Side-chain replacements in a nanobody directed at a Sedimenticola DUF971 protein

The target was a DUF971 domain-containing protein from Sedimenticola.

Target sequence: MEKNPKPTDIILHQQAHTLELVFDNGKRFNLSWEYLRTFSPSKEVRARFGKERILVLDKQDVVLEQMKPIGNYALKLYFSDGHNSGLYDWRFLYELGVNQEQYWQDHLDRVAKLPAR

Starting nanobody, numbered sequentially along the chain: QVQLVESGGGSVQAGGSLRLSCAASGTTDGFIAVGWFRQAPGKEREGVAALIDFLGRTYYADSVKGRFTVSLDNAKNTVYLQMNSLKPEDTALYYCAAAQFAGRNKLSESSYAYWGQGTQVTVSA

The two are predicted to dock like this:
């Protein structure tokens, strides 16, 4: 069983609108603010028993306004649209990093299937 | 409002030690990084040490590695810089700084939005 990765570095890129995380296994991810917001682990968004995750739309312009460390195991992220209810633990951030291409493509596919907006 | 107040500066002979303190007041729970900077007369301000406490990570300028140690006392919202084996070249005005967001270079002043007024350290030969 693979150990839970722990971050060893965190970099905010104000111009690129990304959060960069380096983990203790050497993996490095750049997670856009839009991606982080779109896949928020908050109860309002995440998948639950019998329900698919809520499809979060139109976050291409969201700004990450604040981060608060929660102990040594997670970040609480504060976004410009008022969303701040997601607790991003290290395992989840790692999962987002590893699956970024697939998760974003799945998101785009779901958006493309929506009725005309 | 966040306020940072440095203390513990003074004069010391080369080879001596000083401990600087930086007390933070106001809402500090959003700080990702804290750091120490210094400015010698006629020089640009430079990063000395930085800490990202929730990651257990410290960063040091090459000129101070092995001699300086940064630490945090969360109960007191106080950051320390322990300076050992001081040299005349360490003479400077020392600033405490804090950031809500960390840049790539943890010792770059552009990464920090909150600053103290500084405390003078003078190291005589």
């Amino acid at each position: 069983m693979e150990k839970n990765p722990k971050p060893t570095d965190i970099i905010l890129h104000q111009q690129a609108h990304t959060l960069e995380l380096v983990f203790d296994n050497g993996k490095r991810f750049n997670l856009s603010w839009e991606y982080l917001r779109t896949f928020s682990p908050s109860k309002e968004v995440r998948a639950r028993f019998g329900k698919e995750r809520i499809l979060v739309l139109d976050k291409q312009d969201v700004v990450l306004e604040q981060m608060k460390p929660i102990g040594n195991y997670a970040l609480k992220l504060y976004f410009s649209d008022g969303h701040n209810s997601g607790l991003y633990d290290w395992r989840f951030l790692y999962e987002l990093g590893v699956n970024q291409e697939q998760y974003w493509q799945d998101h785009l596919d779901r958006v493309a299937k929506l009725p005309a907006r | 409002q966040v306020q940072l107040v440095e203390s513990g500066g003074g004069s010391v002979q080369a080879g001596g030690s000083l401990r600087l303190s930086c007390a933070a007041s106001g809402t500090t729970d959003g700080f990702i990084a804290v750091g120490w900077f210094r400015q010698a007369p006629g020089k640009e301000r430079e990063g000395v040490a930085a800490l990202i406490d929730f990651l257990g990570r410290t960063y040091y300028a090459d000129s101070v590695k092995g001699r300086f140690t940064v630490s945090l006392d969360n109960a007191k919202n106080t950051v320390y810089l322990q300076m050992n084996s001081l040299k005349p070249e360490d003479t400077a005005l020392y600033y405490c700084a804090a950031a809500q967001f960390a840049g790539r270079n943890k010792l770059s002043e552009s990464s920090y939005a909150y600053w103290g007024q500084g405390t003078q350290v003078t190291v005589s030969a």

All structures and binding outcomes described here were computed, not measured.

The first mutant changed binder tyrosine 59 to arginine, phenylalanine 101 to glycine and glycine 103 to glutamine. Phe101 in CDR3 had rested against target Leu12, Glu65, Gln66 and Met67, while Tyr59 had grazed target Thr8 and Asp9, and Gly103 target Ile10 and Ile11. The mutant ranked far lower than its parent, the starting design, and had no reliable binding pose. Losing the aromatic ring was a plausible cause, but the three effects could not be separated.

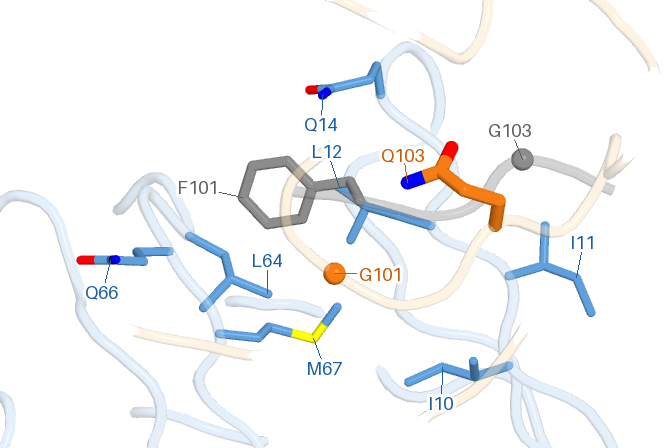
Phenylalanine 101 to glycine and glycine 103 to glutamine are overlaid on the parent pose, with old side chains gray, new ones orange and target residues, including Ile11, Leu12 and Met67, blue. In every panel, a dashed line is a polar contact in that particular model; only those that persist from model to model count as bonds in the text.

Binder phenylalanine 101 to proline altered only the residue lying against target Leu12 and Glu65 through Met67. This mutant ranked far lower. Proline kept just the Leu12 contact, and binder Arg57, Ala102 and Lys106 lost their hydrogen bonds to the backbone of target Thr8, Leu12 and Ile10, respectively. The phenyl ring probably helped seat the binder by bridging two target strands.

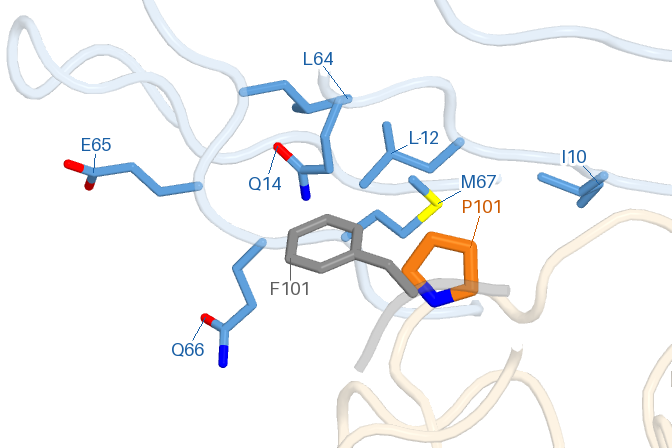
Phenylalanine 101 to proline is shown with target Leu12, Glu65, Gln66 and Met67.

In CDR2, phenylalanine 54 to methionine replaced a ring that touched target Ile10, Pro69, Leu75 and Trp90. The mutant ranked higher and became the parent. Met54 retained the last three contacts and exchanged Ile10 for Asn72, although binder Arg57 lost its hydrogen bond to target Thr8. A flexible nonpolar chain may have fitted this largely hydrophobic patch better than a rigid ring.

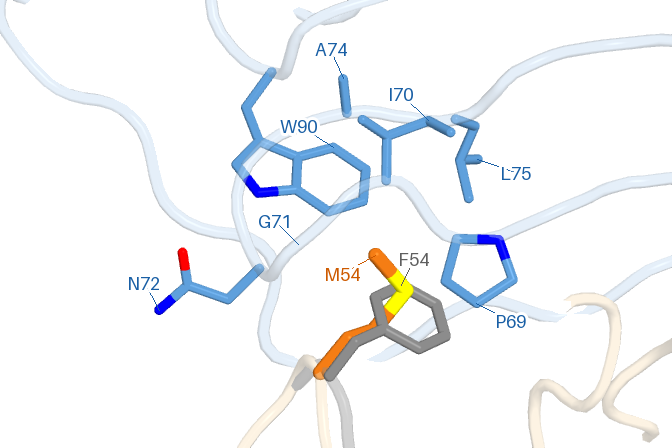
Phenylalanine 54 to methionine is shown with target Pro69, Asn72, Leu75 and Trp90.

Binder tyrosine 59 to arginine was next paired with phenylalanine 101 to tyrosine. The old residues had lain lightly on target Thr8 and Asp9, and closely against Leu12 and Glu65 through Met67, respectively. The pair ranked far lower, and the binder could not be placed with confidence. The added hydroxyl could not be blamed, since it came together with Arg59.

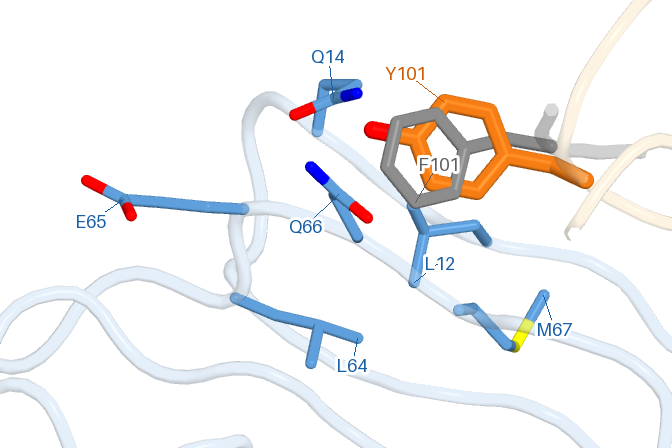
Phenylalanine 101 to tyrosine is overlaid on the parent pose beside target Leu12, Gln66 and Met67.

Another mutant combined binder arginine 57 to isoleucine with arginine 104 to tyrosine. Arg57 had contacted target Thr8, and Arg104 had lain on target Ile11, forming a salt bridge with Glu20 near the like-charged Arg28. It ranked far lower than the parent. No dependable pose emerged, which suggested that losing the salt bridge outweighed any relief of repulsion, although Ile57 may also have contributed.

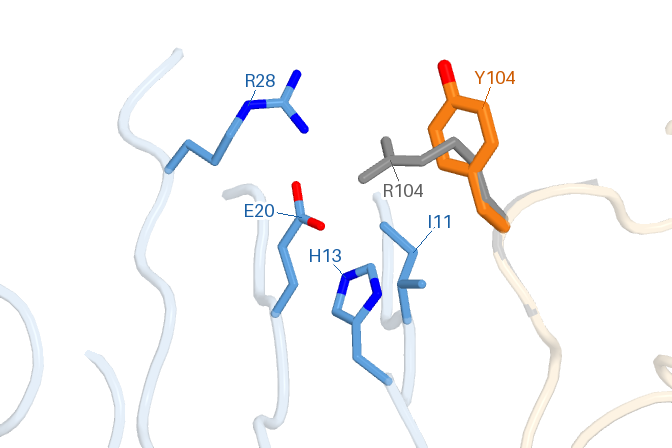
Arginine 104 to tyrosine is overlaid on the parent pose near target Ile11, His13, Glu20 and Arg28.

Three binder replacements followed: glycine 30 to serine, alanine 102 to proline and asparagine 105 to aspartate. Gly30 had skimmed target Met67 through Pro69, Ala102 had shared a backbone hydrogen bond with target Leu12, and Asn105 had made no lasting contact. The combination ranked higher, and all three were carried forward. Ser30 added a faint contact with target Gln66, Asp105 still had no steady partner, and Pro102 kept the hydrogen bond, which proline can accept through its carbonyl. Proline may have stiffened CDR3 in a suitable shape, but no single replacement could be credited.

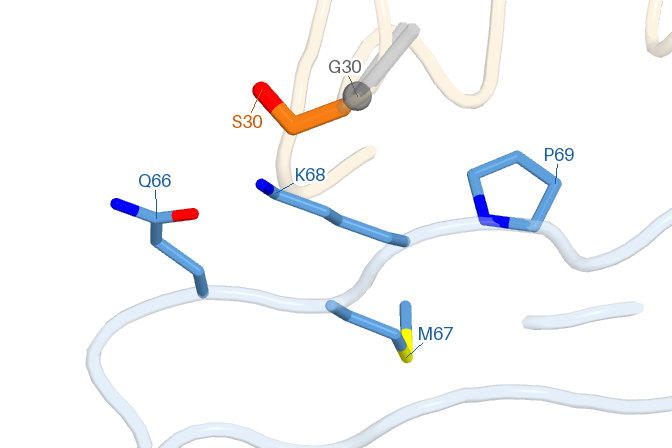
Glycine 30 to serine is shown with target Gln66, Met67, Lys68 and Pro69.

Binder glycine 103 to isoleucine added a side chain where the loop had brushed target Ile10, Ile11 and Leu12. The result ranked far lower and gave no reliable pose. A bulky group branching so near the backbone may have crowded the target strand or distorted the loop.

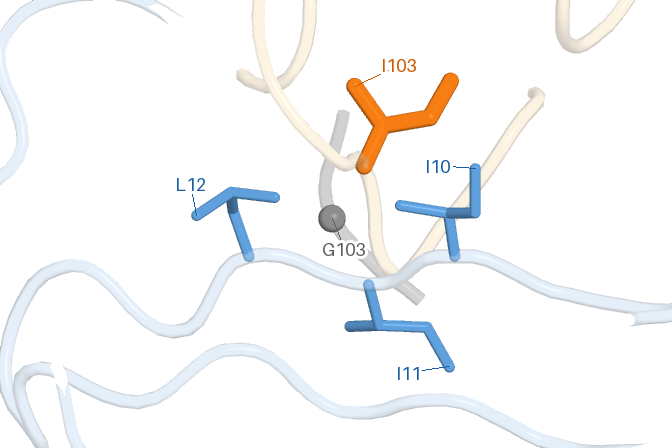
Glycine 103 to isoleucine is overlaid on the parent pose beside target Ile10, Ile11 and Leu12.

Binder proline 102 to histidine changed the residue whose backbone was hydrogen-bonded to target Leu12. It ranked far lower, with the placement of the binder uncertain. Since both alanine and proline had supported the bond, this close approach of two backbones probably needed a compact residue.

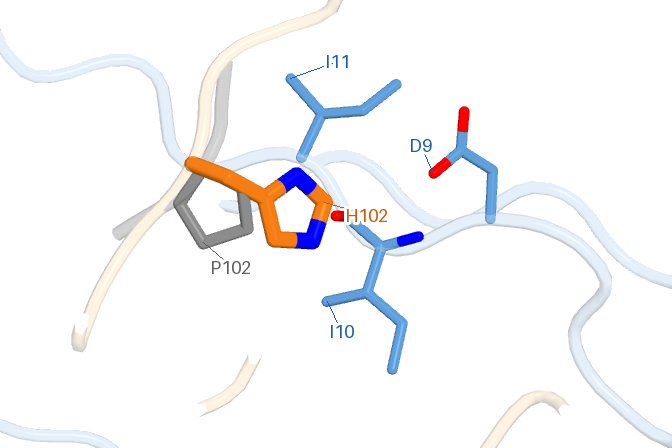
Proline 102 to histidine is shown with target Asp9, Ile10 and Ile11.

The next mutant carried binder aspartate 29 to glutamate, leucine 55 to phenylalanine and lysine 106 to proline. Asp29 had formed a salt bridge with target Lys68, and Leu55 had nestled against target Pro7, Asp9 and Ile10. Lys106 had paired with target Asp9 and hydrogen-bonded to the Ile10 backbone. This set ranked far lower and yielded no trustworthy pose. Proline could supply neither a charge nor a hydrogen-bond donor, though the two enlarged side chains might also have interfered.

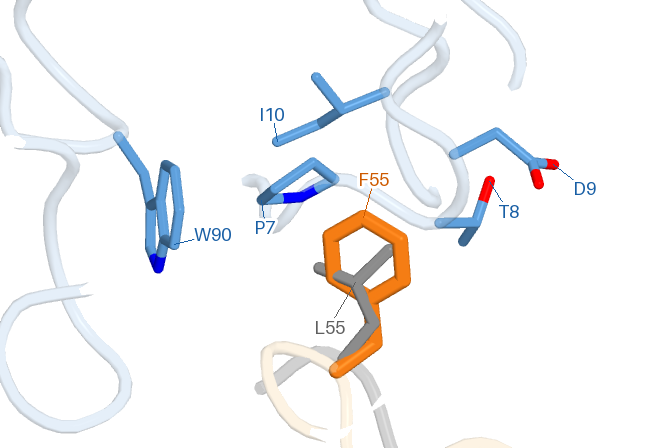
Leucine 55 to phenylalanine is shown with target Pro7, Asp9, Ile10 and Trp90.

In CDR1, phenylalanine 31 to isoleucine replaced a residue in marginal contact with target Pro69. The mutant ranked about level with the parent, which was retained. Ile31 made the same faint contact, suggesting that the ring contributed little to predicted binding.

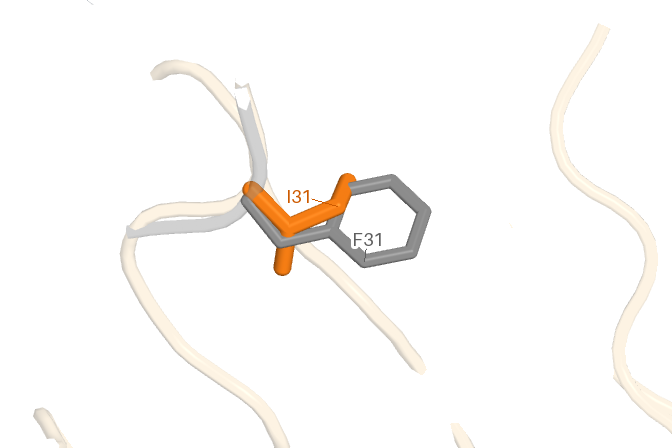
Phenylalanine 31 to isoleucine is shown with no target residue near enough to draw.

Binder leucine 55 to tryptophan enlarged the side chain lying against target Pro7, Asp9 and Ile10. A far lower ranking followed, and the complex had no well-defined arrangement. The indole was probably too large for this site, as phenylalanine may have been earlier.

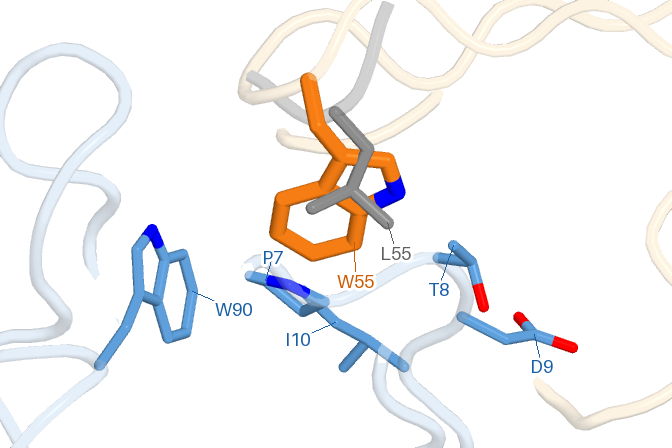
Leucine 55 to tryptophan is overlaid on the parent pose near target Pro7, Asp9, Ile10 and Trp90.

Binder aspartate 29 to tyrosine, tyrosine 59 to histidine and glycine 103 to alanine were made together. Asp29 had paired with target Lys68, whereas the other two had only skimmed the target strand from Thr8 to Leu12. The mutant ranked far lower and could not be positioned reliably. Removing the negative charge may have mattered, but its share was unresolved.

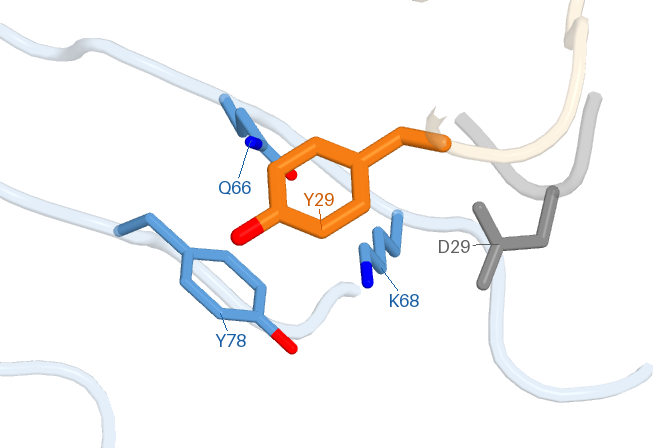
Aspartate 29 to tyrosine is overlaid on the parent pose beside target Gln66, Lys68 and Tyr78.

Binder tyrosine 59 to arginine was then made alone, at the position that grazed target Thr8 and Asp9. It ranked far lower, with no credible pose. The sparse contacts of Tyr59 did not explain so large an effect. Arg59 could thus have accounted for both earlier mutants containing it, leaving the effects of their other replacements open.

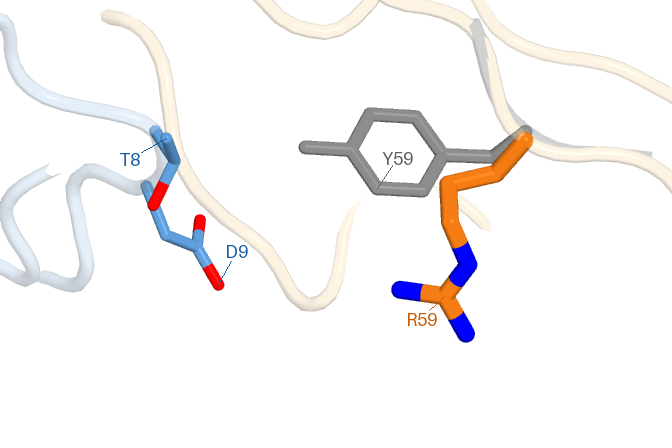
Tyrosine 59 to arginine is overlaid on the parent pose next to target Thr8 and Asp9.

Binder serine 30 to methionine was combined with glycine 103 to proline. Ser30 had lightly touched target Gln66 through Pro69, and Gly103 target Ile10 through Leu12. Together they ranked far lower. Met30 lay against target Gln66, while Pro103 had no stable contact. Binder Arg57 gained contact with target Thr8, and Pro102 with target Ile10 and Met67, but the Pro102 hydrogen bond to Leu12 disappeared, and binder Arg104 left target Glu20 and Arg28. CDR3 had apparently shifted, and the added packing did not seem to compensate for the lost polar bonds.

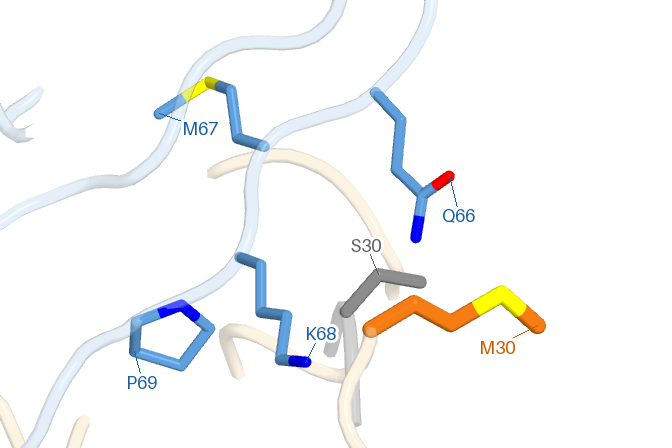
Serine 30 to methionine is shown with target Gln66, Met67, Lys68 and Pro69.

Binder aspartate 29 to alanine and glycine 103 to lysine altered the salt-bridge partner of target Lys68 and the residue skirting target Ile10 through Leu12. The mutant ranked lower. Ala29 made no steady contact, and Lys103 only brushed target Ile11 and Leu12. Binder Pro102 gained contact with target Ile10, while Lys106 lost its hydrogen bond to that residue. The missing polar interactions were a likely cost, although the pose could evidently accommodate a long, flexible chain at position 103.

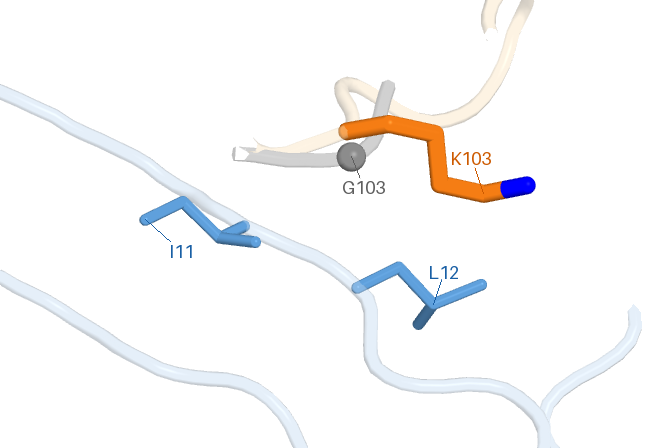
Glycine 103 to lysine is shown with target Ile11 and Leu12.

Binder alanine 33 to isoleucine accompanied glutamine 100 to asparagine. Ala33 had lacked any steady target contact, and Gln100 had just reached target Met67. This pair ranked higher and became the parent. Asn100 settled against target Gln66 and Met67 and hydrogen-bonded to the Met67 backbone, so the shorter amide seemed better placed. Ile33 did not engage the target, but an indirect contribution could not be excluded.

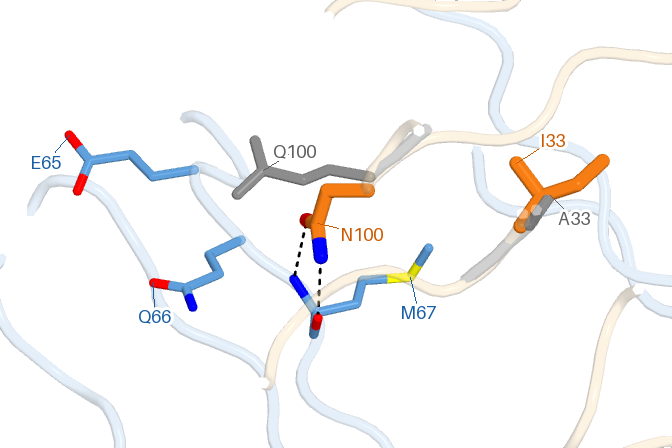
Glutamine 100 to asparagine and alanine 33 to isoleucine are shown with target Glu65, Gln66 and Met67.

Binder tyrosine 59 to phenylalanine was joined with glycine 103 to proline. Tyr59 had made slight contact with target Thr8 and Asp9, and Gly103 with target Ile10 and Ile11. The ranking was essentially unchanged, and the parent was kept. Phe59 grazed Asp9, and Pro103 grazed Ile11. Binder Leu55 reached target Trp90 and Arg57 regained its hydrogen bond to Thr8, while binder Phe101 and Arg104 lost packing against target Leu64 and Ile11, respectively. These changes may have balanced. Proline was tolerable here, so its earlier result probably depended on Met30 or other differences in sequence.

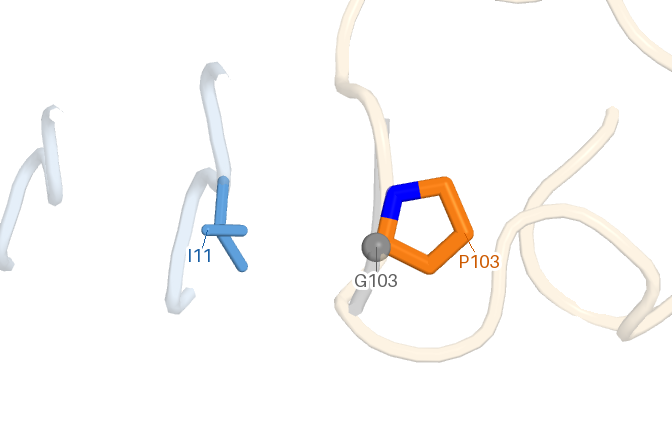
Glycine 103 to proline is shown with target Ile11.

In CDR1, aspartate 29 to leucine and phenylalanine 31 to lysine replaced the residues that paired with target Lys68 and brushed target Pro69. The mutant ranked lower than the parent. Leu29 only grazed target Gln66, and Lys31 kept the faint Pro69 contact. Loss of the salt bridge was the simplest explanation, though it was not isolated from the added positive charge.

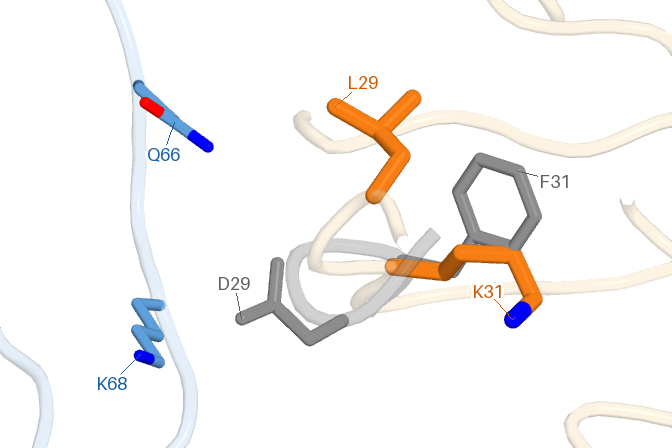
Aspartate 29 to leucine and phenylalanine 31 to lysine are shown with target Gln66 and Lys68.

The best design overall carried glycine 30 to serine, alanine 33 to isoleucine, phenylalanine 54 to methionine, glutamine 100 to asparagine, alanine 102 to proline and asparagine 105 to aspartate. It ranked far higher than the starting nanobody. In its confidently predicted interface, binder Ser30 also hydrogen-bonded to target Gln66.

Final sequence: QVQLVESGGGSVQAGGSLRLSCAASGTTDSFIIVGWFRQAPGKEREGVAALIDMLGRTYYADSVKGRFTVSLDNAKNTVYLQMNSLKPEDTALYYCAAANFPGRDKLSESSYAYWGQGTQVTVSA

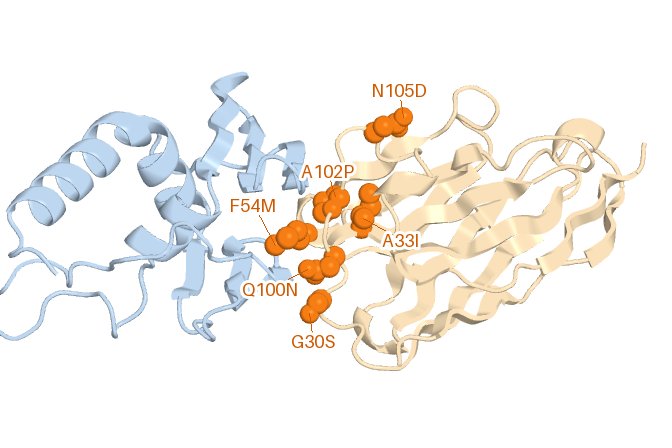
The final complex is shown with the target pale blue, the binder pale orange and side chains differing from the start as orange spheres.

The predictions favored a binder that spanned the target segments from Pro7 to Gln14 and from Leu64 to Pro69, with nonpolar side chains of fitting size. Binder Phe101 bridged both segments with its ring, and Ile32 covered target Met67 and Pro69. A flexible methionine at binder position 54 suited target Pro69, Leu75 and Trp90, and a medium-sized leucine at 55 suited target Pro7 and Ile10.

The favored polar contacts came from a compact residue at binder position 102 bonded to the target Leu12 backbone, a short amide at 100 bonded to the Met67 backbone, and a small hydroxyl at 30 beside Gln66. Binder Asp29, Arg104 and Lys106 complemented the charges of target Lys68, Glu20 and Asp9, respectively. Every mutant altering one of these three ranked lower, although none was replaced alone. The clearest things to avoid, each shown by a single replacement in the binder, were tryptophan at 55, arginine at 59, proline at 101, histidine at 102 and isoleucine at 103.